Student: The target is a putative transcriptional regulatory protein from Mycolicibacterium: MGPTKSAVVDRLAGNVLRLARLERGMTQRELADVAGVAQSTIARIESGARQPSLPLLARVLAAIDLEMRICLVALRRTRRCARRD

The starting antibody Fv, numbered sequentially along each chain, is: VH: QVQLQESGPGLVKPSETLSLTCTVSGGSISRGLYSWIRQPPGKGLEWIGYIFVGEEAEYNPSLKSRVTISVDTAKNQFSLNLNSVTAADTAVYYCARELSISRRRRRLFIGMGVWGQGTPVTVSS VL: DIVMTQSPLSLPVTPGEPASMSCRSSQSLYLVGLGQRLDWYLQKPGQSPQLLIYLASNRASGVSDRFSGSGSGTNFTLKISRVEAEDVGVYYCMQSLQFPYTFGPGTKVDIK

The predicted pose of the binder on its target:
């Protein structure tokens, strides 16, 4: 597995936020209210129009009882690439 | 169980607006996740957009400038408007509802398990 | 947009034989905690699509245990253990990770 492409990372935060919010049956407005941000902020993050800072994303996810964890993995120069979670 | 039925005109002139309605029966439209999908003759499926009732709709970027999805909860219906149609918009149009399951006291949407029968629309002079 | 491809596009079968088809995505469909965001649909001739498999490997309610889905990341497989005449139609994969949701081009299963 090679390095993740930039275009994939650009949509990652939005995809995670949308799916986590929908899993809780929440509208964007409901999430925005709980997280203390504008509804348009949620909408733009989810669409990919805005890249949230890590603190902003962590705060929004914490408002729905999720903890963001980040782990780093080594890139392999051979065709064998494994990620342990 | 929840059932869906599309309705609307089968023939639309170029440059006009295609308007379709999906009527939900056997359950409330509230808090549901609904999609519109289309299929040109002899071709594959294209997702047009969806709406989670209570929030703004989301659209396929290829159609976003021309499409609106809306909900009328009093009539238990949701609708599709597609402006400025051309022959390329000729297709069978489907509405669909996502199924959900309970998982750790949460509702997980698991895919479009309820579909309308489809309504053919031809764009022609 | 996430591009979905399917192979083969046409799959002639004899009833009673197994069948297998694949679906590929242009990027991983996996999100930790949220699963493999890949579904399979069957569209029988003259009918609306019907959900067969959700989240790569789970059969929808009422779907025969002859159908099984597998795979992860970018590569997914749908198998039919013993094809029946009622299985004729076009099988589509669809990703639900990212807007716009996108379908593969379909695998058309026909009796030889």

Tutor: All structures and binding changes here are computed predictions, with no measurement to confirm them.

Student: What do VL Leu31Phe and Leu97Arg do in the first trial?

Tutor: The starting antibody has no reliable placement on the target, so both leucines' contacts are unknown. Predicted binding is weaker. The variant cannot be placed either, leaving the drop unexplained.

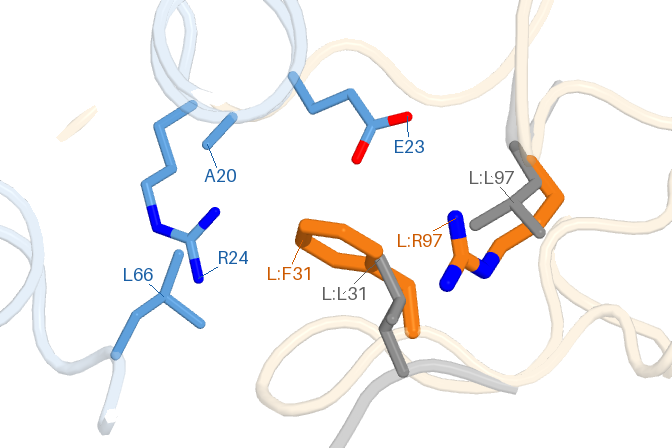
VL Leu31Phe and Leu97Arg (old side chains gray, new orange), with the old binder overlaid on the new pose, near target Ala20, Glu23, Arg24 and Leu66 (blue). Here and below, any dashes link polar atoms that lie close in one sampled model; a bond that most other predictions lack is treated as absent in the text.

Student: And VL Arg37Ile, in CDR-L1?

Tutor: This arginine's partners are equally uncertain. The mutation scores below the start, which remains the working design. Again, no dependable pose offers a reason.

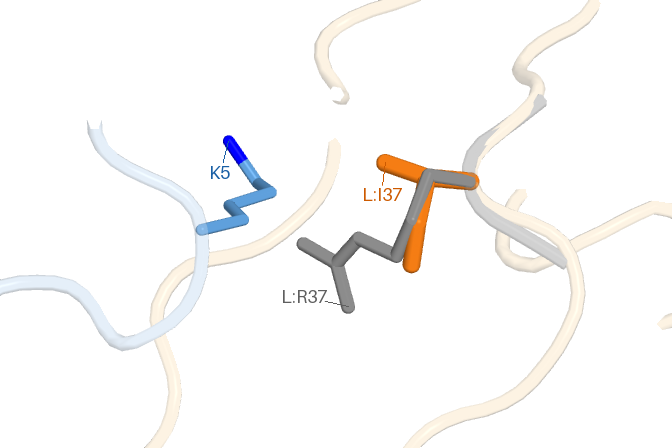
VL Arg37Ile near target Lys5, with the old binder overlaid on the new pose.

Student: What about VH Glu55Asp in CDR-H2 with VL Ser96Asn in CDR-L3?

Tutor: Neither original residue has assignable contacts. Predicted affinity rises sharply, and both mutations enter the working design. VH Asp55 forms a salt bridge with target Arg21, lies against Thr27 and Gln28, and hydrogen-bonds to the Gln28 backbone. VL Asn96 only grazes target Arg18 and Leu19. The shorter acid may fit this site well, but the trial cannot apportion credit.

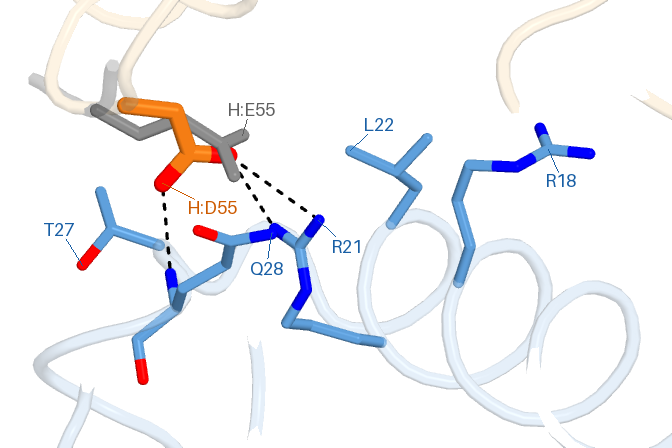
VH Glu55Asp with target Arg21, Thr27 and Gln28.

Student: How does VH Asp55Ser fare?

Tutor: It replaces the aspartate holding target Arg21, Thr27 and Gln28, and is expected to hurt. Serine retains only the backbone hydrogen bond, suggesting that the salt bridge and packing matter.

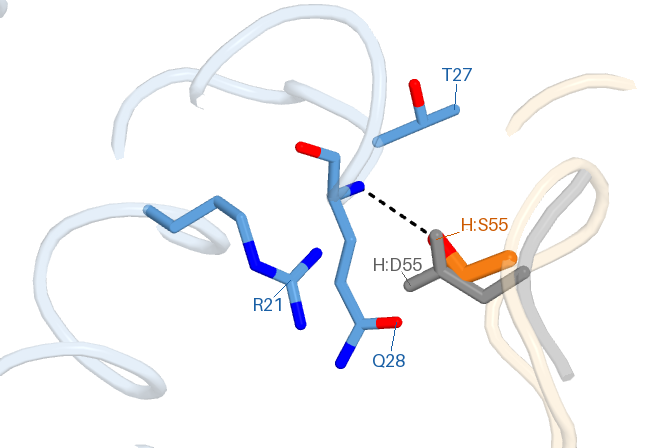
VH Asp55Ser with target Arg21, Thr27 and Gln28.

Student: What happens with VH Phe52Asp and VL Phe99Tyr?

Tutor: VH Phe52, in CDR-H2, covers target Leu22 and the loop residues Gly25, Met26 and Thr27. VL Phe99, in CDR-L3, rests against target Arg18, its backbone hydrogen-bonding to Arg11. The pair underperforms in silico. Tyrosine preserves those contacts, whereas aspartate merely brushes target Arg21 and Leu22. Lost aromatic packing probably outweighs the contacts gained elsewhere, though neither mutation is isolated.

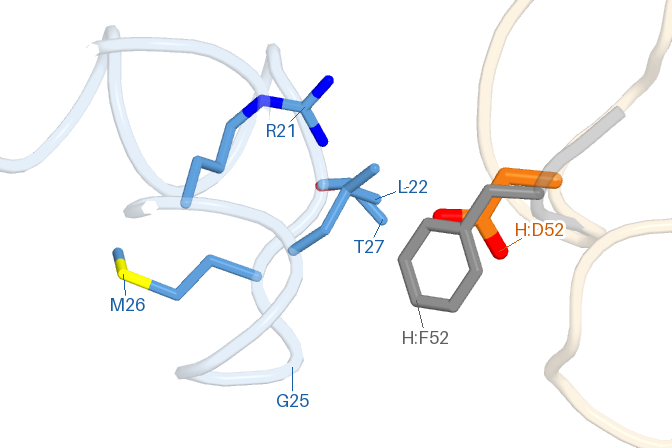
VH Phe52Asp with target Arg21, Leu22 and Gly25 to Thr27.

Student: And VL Gln98Tyr?

Tutor: This CDR-L3 glutamine lies against target Arg11 and Asn15, hydrogen-bonding to the latter. Predicted binding is much weaker. Tyrosine touches target Val8, Leu12 and Asn15 without that bond. Other contacts shift, and VH Glu58 approaches the like-charged target Glu46, so the bulky ring may displace the binder.

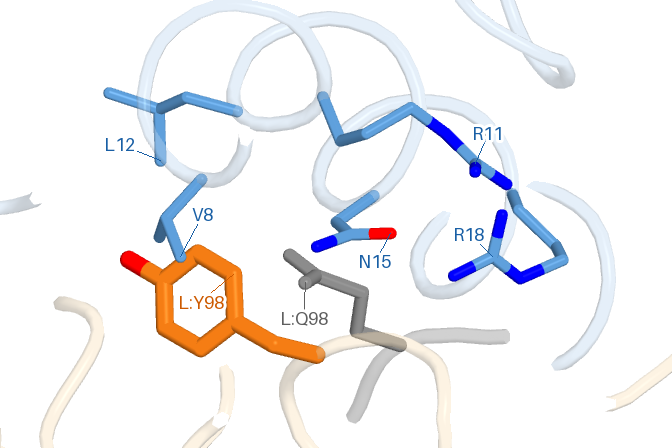
VL Gln98Tyr with target Val8, Arg11, Leu12 and Asn15.

Student: What about VH Leu108Tyr with VL Phe99Leu?

Tutor: VH Leu108, in CDR-H3, contacts target Glu23, and VL Phe99 engages target Arg11 and Arg18. The pair scores above the working design, and both are kept. The new residues make the same contacts, while VL Tyr101 loses a hydrogen bond to target Arg18, so the contacts don't explain the gain.

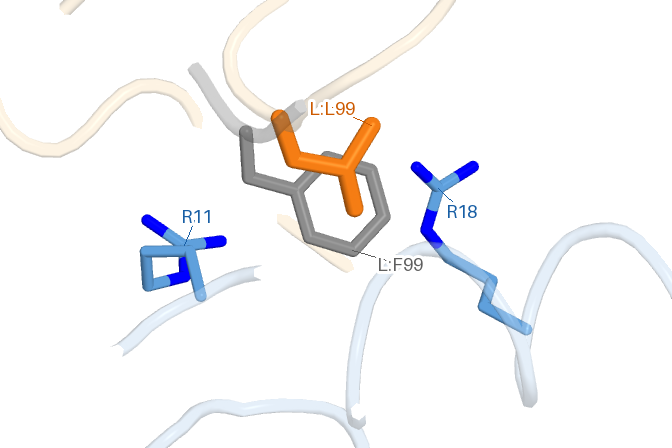
VL Phe99Leu with target Arg11 and Arg18.

Student: How do VH Phe52Arg and Arg107Gln do?

Tutor: The phenylalanine covers target Leu22 and the adjoining loop, while VH Arg107 skims target Leu22 to Gly25. Predicted affinity falls steeply. VH Arg52 hydrogen-bonds to the backbone of target Gly25 and Met26 but sits near Arg21, and VH Arg31 loses its bonds to target Gly25 and Glu30. Charge repulsion is a plausible cause, though the glutamine may contribute.

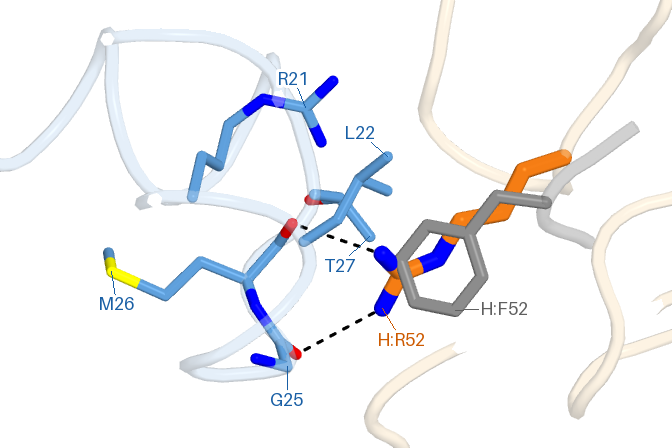
VH Phe52Arg with target Arg21, Leu22 and Gly25 to Thr27.

Student: And VH Phe52Leu with VH Arg105Gly?

Tutor: The ring covers that same patch, and the CDR-H3 arginine has no lasting target contact. Together the mutations are expected to hurt. Leucine reaches the patch only lightly, glycine gains no partner, and VH Arg106 comes off target Arg24. Hydrophobicity without the ring's breadth may be insufficient, or glycine may loosen CDR-H3.

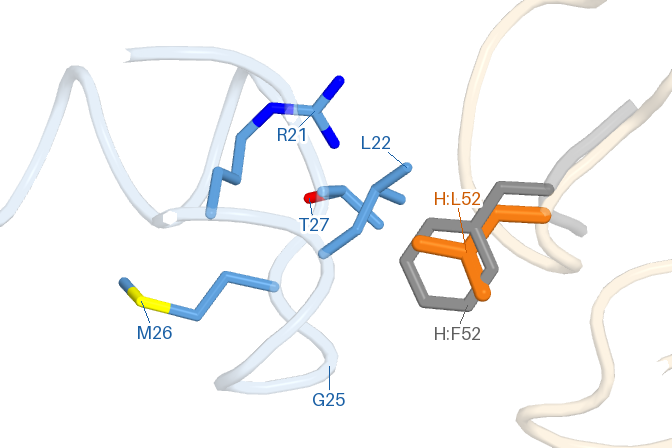
VH Phe52Leu with target Arg21, Leu22 and Gly25 to Thr27.

Student: What does VH Tyr50His do?

Tutor: This CDR-H2 tyrosine lightly brushes target Arg18 and Leu22. The variant scores below the working design. The smaller histidine holds no consistent contact, so even that light touch may be useful.

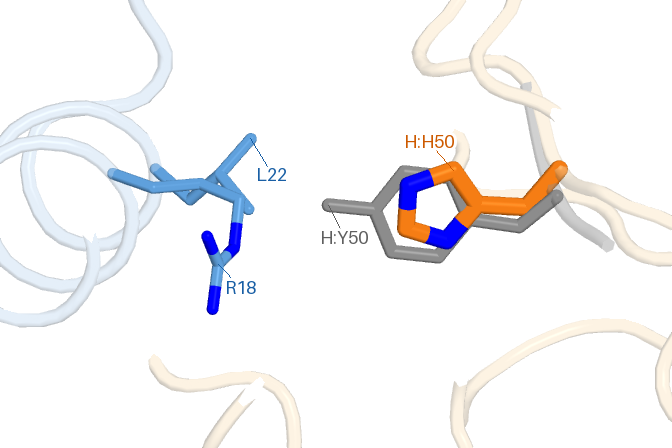
VH Tyr50His with target Arg18 and Leu22.

Student: And VL Leu99Ala?

Tutor: The leucine leans on target Arg18, with its backbone bonded to Arg11. Predicted affinity falls. Alanine keeps the bond but loses the packing. Despite new contacts nearby, this position seems to need enough side chain to reach target Arg18.

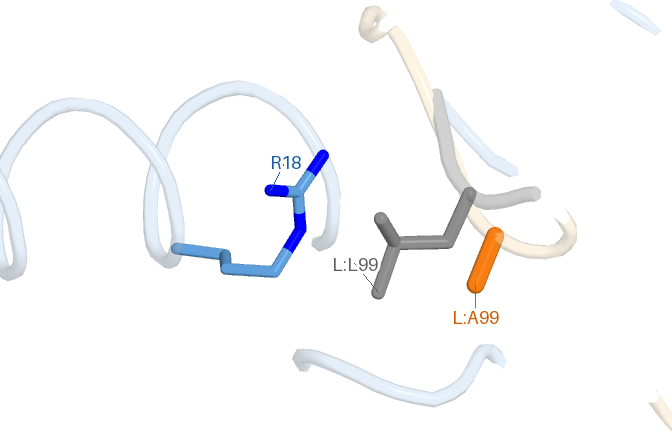
VL Leu99Ala with target Arg18.

Student: How about VL Gln98Asp?

Tutor: The glutamine touches target Arg11 and hydrogen-bonds to Asn15. Predicted binding is about the same, so glutamine stays. Aspartate keeps both contacts and adds a salt bridge to target Arg11, but VL Leu99 loses its backbone bond to that arginine. The effects may cancel.

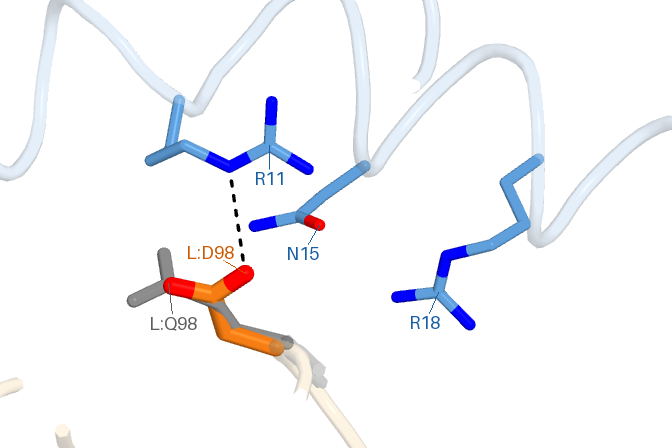
VL Gln98Asp with target Arg11, Asn15 and Arg18.

Student: What comes of VH Asp55Met with VL Leu99Lys?

Tutor: The aspartate engages target Arg21, Thr27 and Gln28, and the leucine target Arg11 and Arg18. The variant underperforms badly in silico and can no longer be placed reliably. Removing an acid and adding a base beside target arginines could both be costly, but that is inference from chemistry alone.

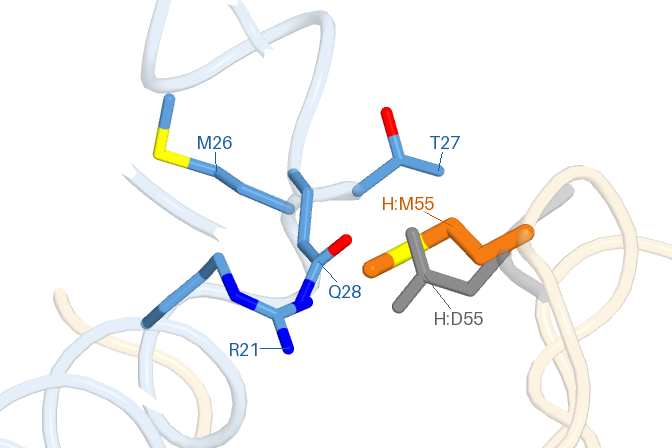
VH Asp55Met overlaid on the earlier pose, with target Arg21 and Met26 to Gln28.

Student: And VH Asp55Asn with VL Arg37His?

Tutor: The aspartate has those same partners, and VL Arg37 rests on target Leu19. Predicted binding is weaker. Histidine maintains that packing, while asparagine has no stable contact. Since asparagine is close to aspartate in size, lost charge is the likelier cause, although histidine cannot be excluded.

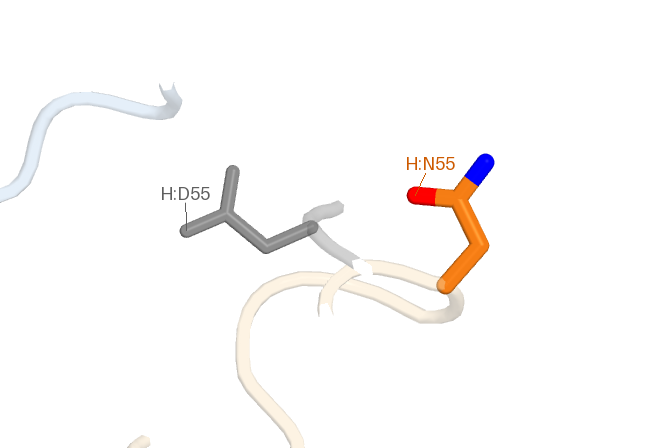
VH Asp55Asn, with the old binder overlaid on the new pose and no target residue close enough to draw.

Student: What about VL Leu34Phe?

Tutor: This CDR-L1 leucine also sits on target Leu19. Predicted affinity rises, and the mutation joins the working design. Phenylalanine spans target Leu19 and Ala20, although VL Arg37 loses its contact there. The broader ring probably covers more of this hydrophobic helix surface.

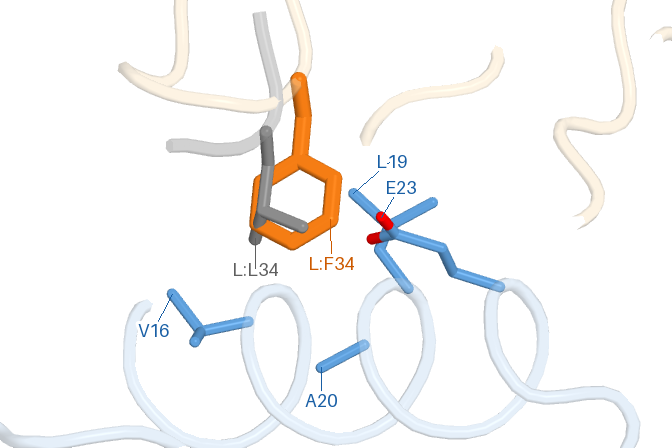
VL Leu34Phe with target Val16, Leu19, Ala20 and Glu23.

Student: And VH Phe109Leu?

Tutor: This CDR-H3 phenylalanine contacts target Leu22. Leucine outperforms it in silico and is carried forward. It nestles against target Leu22 and Glu23, and its backbone hydrogen-bonds to Glu23 as VH Arg107 loses a backbone bond there. VH Arg106 gains a salt bridge to target Glu23 and leaves the like-charged Arg24, while VL Phe34 reaches target Val16. The smaller side chain may let the loops settle more favorably.

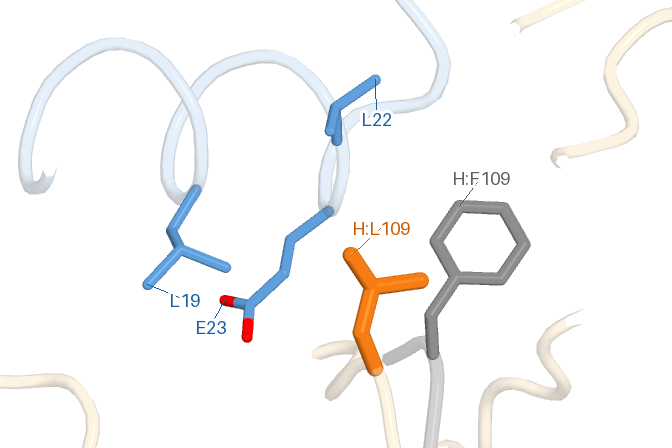
VH Phe109Leu with target Leu19, Leu22 and Glu23.

Student: What does VL Val32Pro do?

Tutor: This CDR-L1 valine has no persistent target partner. Predicted affinity is essentially unchanged, and valine stays. Proline just grazes target Leu12, apparently too little to matter.

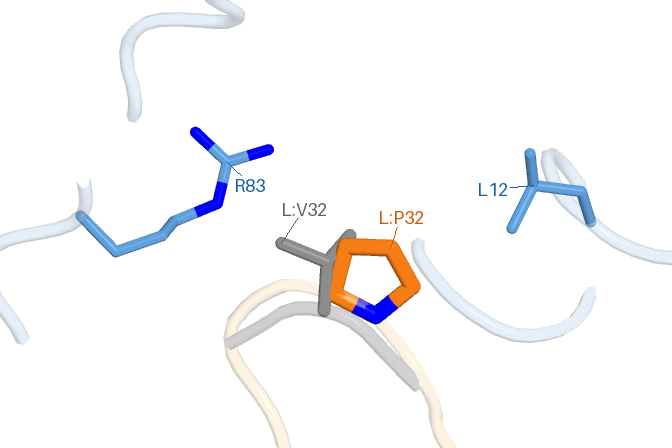
VL Val32Pro with target Leu12 and Arg83.

Student: And VL Val32Pro together with VH Ser102Glu?

Tutor: Neither the valine nor the CDR-H3 serine steadily touches the target. The pair scores about level with the working design and is not adopted. Proline again skims target Leu12, and glutamate finds no partner, so both positions seem peripheral.

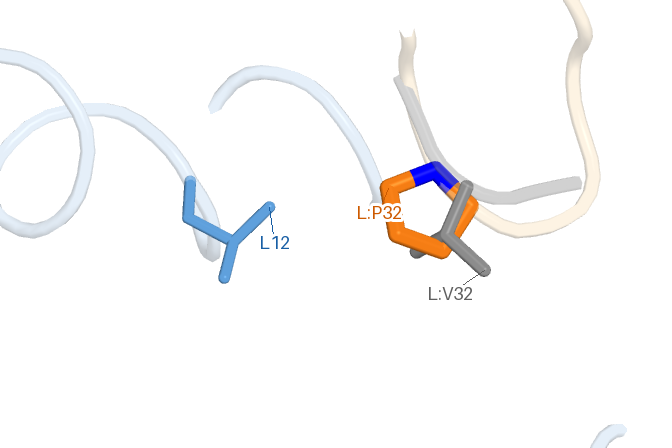
VL Val32Pro with target Leu12.

Student: Which design is best overall?

Tutor: It carries VH Glu55Asp, Leu108Tyr and Phe109Leu with VL Leu34Phe, Ser96Asn and Phe99Leu. Its predicted binding is far stronger than the start's, and its interface is confidently modelled: VH: QVQLQESGPGLVKPSETLSLTCTVSGGSISRGLYSWIRQPPGKGLEWIGYIFVGDEAEYNPSLKSRVTISVDTAKNQFSLNLNSVTAADTAVYYCARELSISRRRRRYLIGMGVWGQGTPVTVSS VL: DIVMTQSPLSLPVTPGEPASMSCRSSQSLYLVGFGQRLDWYLQKPGQSPQLLIYLASNRASGVSDRFSGSGSGTNFTLKISRVEAEDVGVYYCMQNLQLPYTFGPGTKVDIK

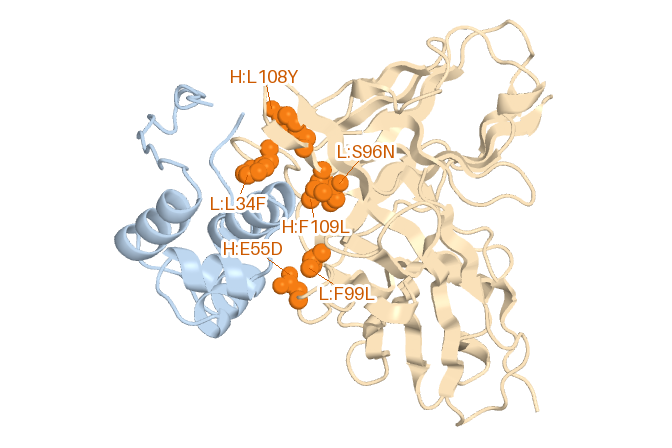
The final complex, with the target pale blue, the binder pale orange and side chains that differ from the start as orange spheres.

Student: So what does this target want from a binder?

Tutor: The predictions favor hydrophobic cover flanked by complementary charges. At VH 55 they favor aspartate, pairing with target Arg21 and the Gln28 backbone. VH 52 appears to need a broad ring over target Leu22 and the Gly25 to Thr27 loop, though its replacements all come with a second mutation. In the final model, VH Arg31 and Arg106 pair with target Glu30 and Glu23 respectively, and VH Tyr50 hydrogen-bonds to target Arg18.

Along the helical surface, the preferred size varies: phenylalanine at VL 34 over target Val16, Leu19 and Ala20, but leucine at VH 109 against target Leu22 and Glu23. VL 99 does well with a leucine reaching target Arg18, and VL 98 with a compact polar side chain that hydrogen-bonds to target Asn15.

The predictions argue against removing the acid at VH 55, placing positive charge beside the target's arginines, giving up the aromatic residues at VH 50 and 52, trimming VL 99 to alanine, or putting a bulky ring at VL 98.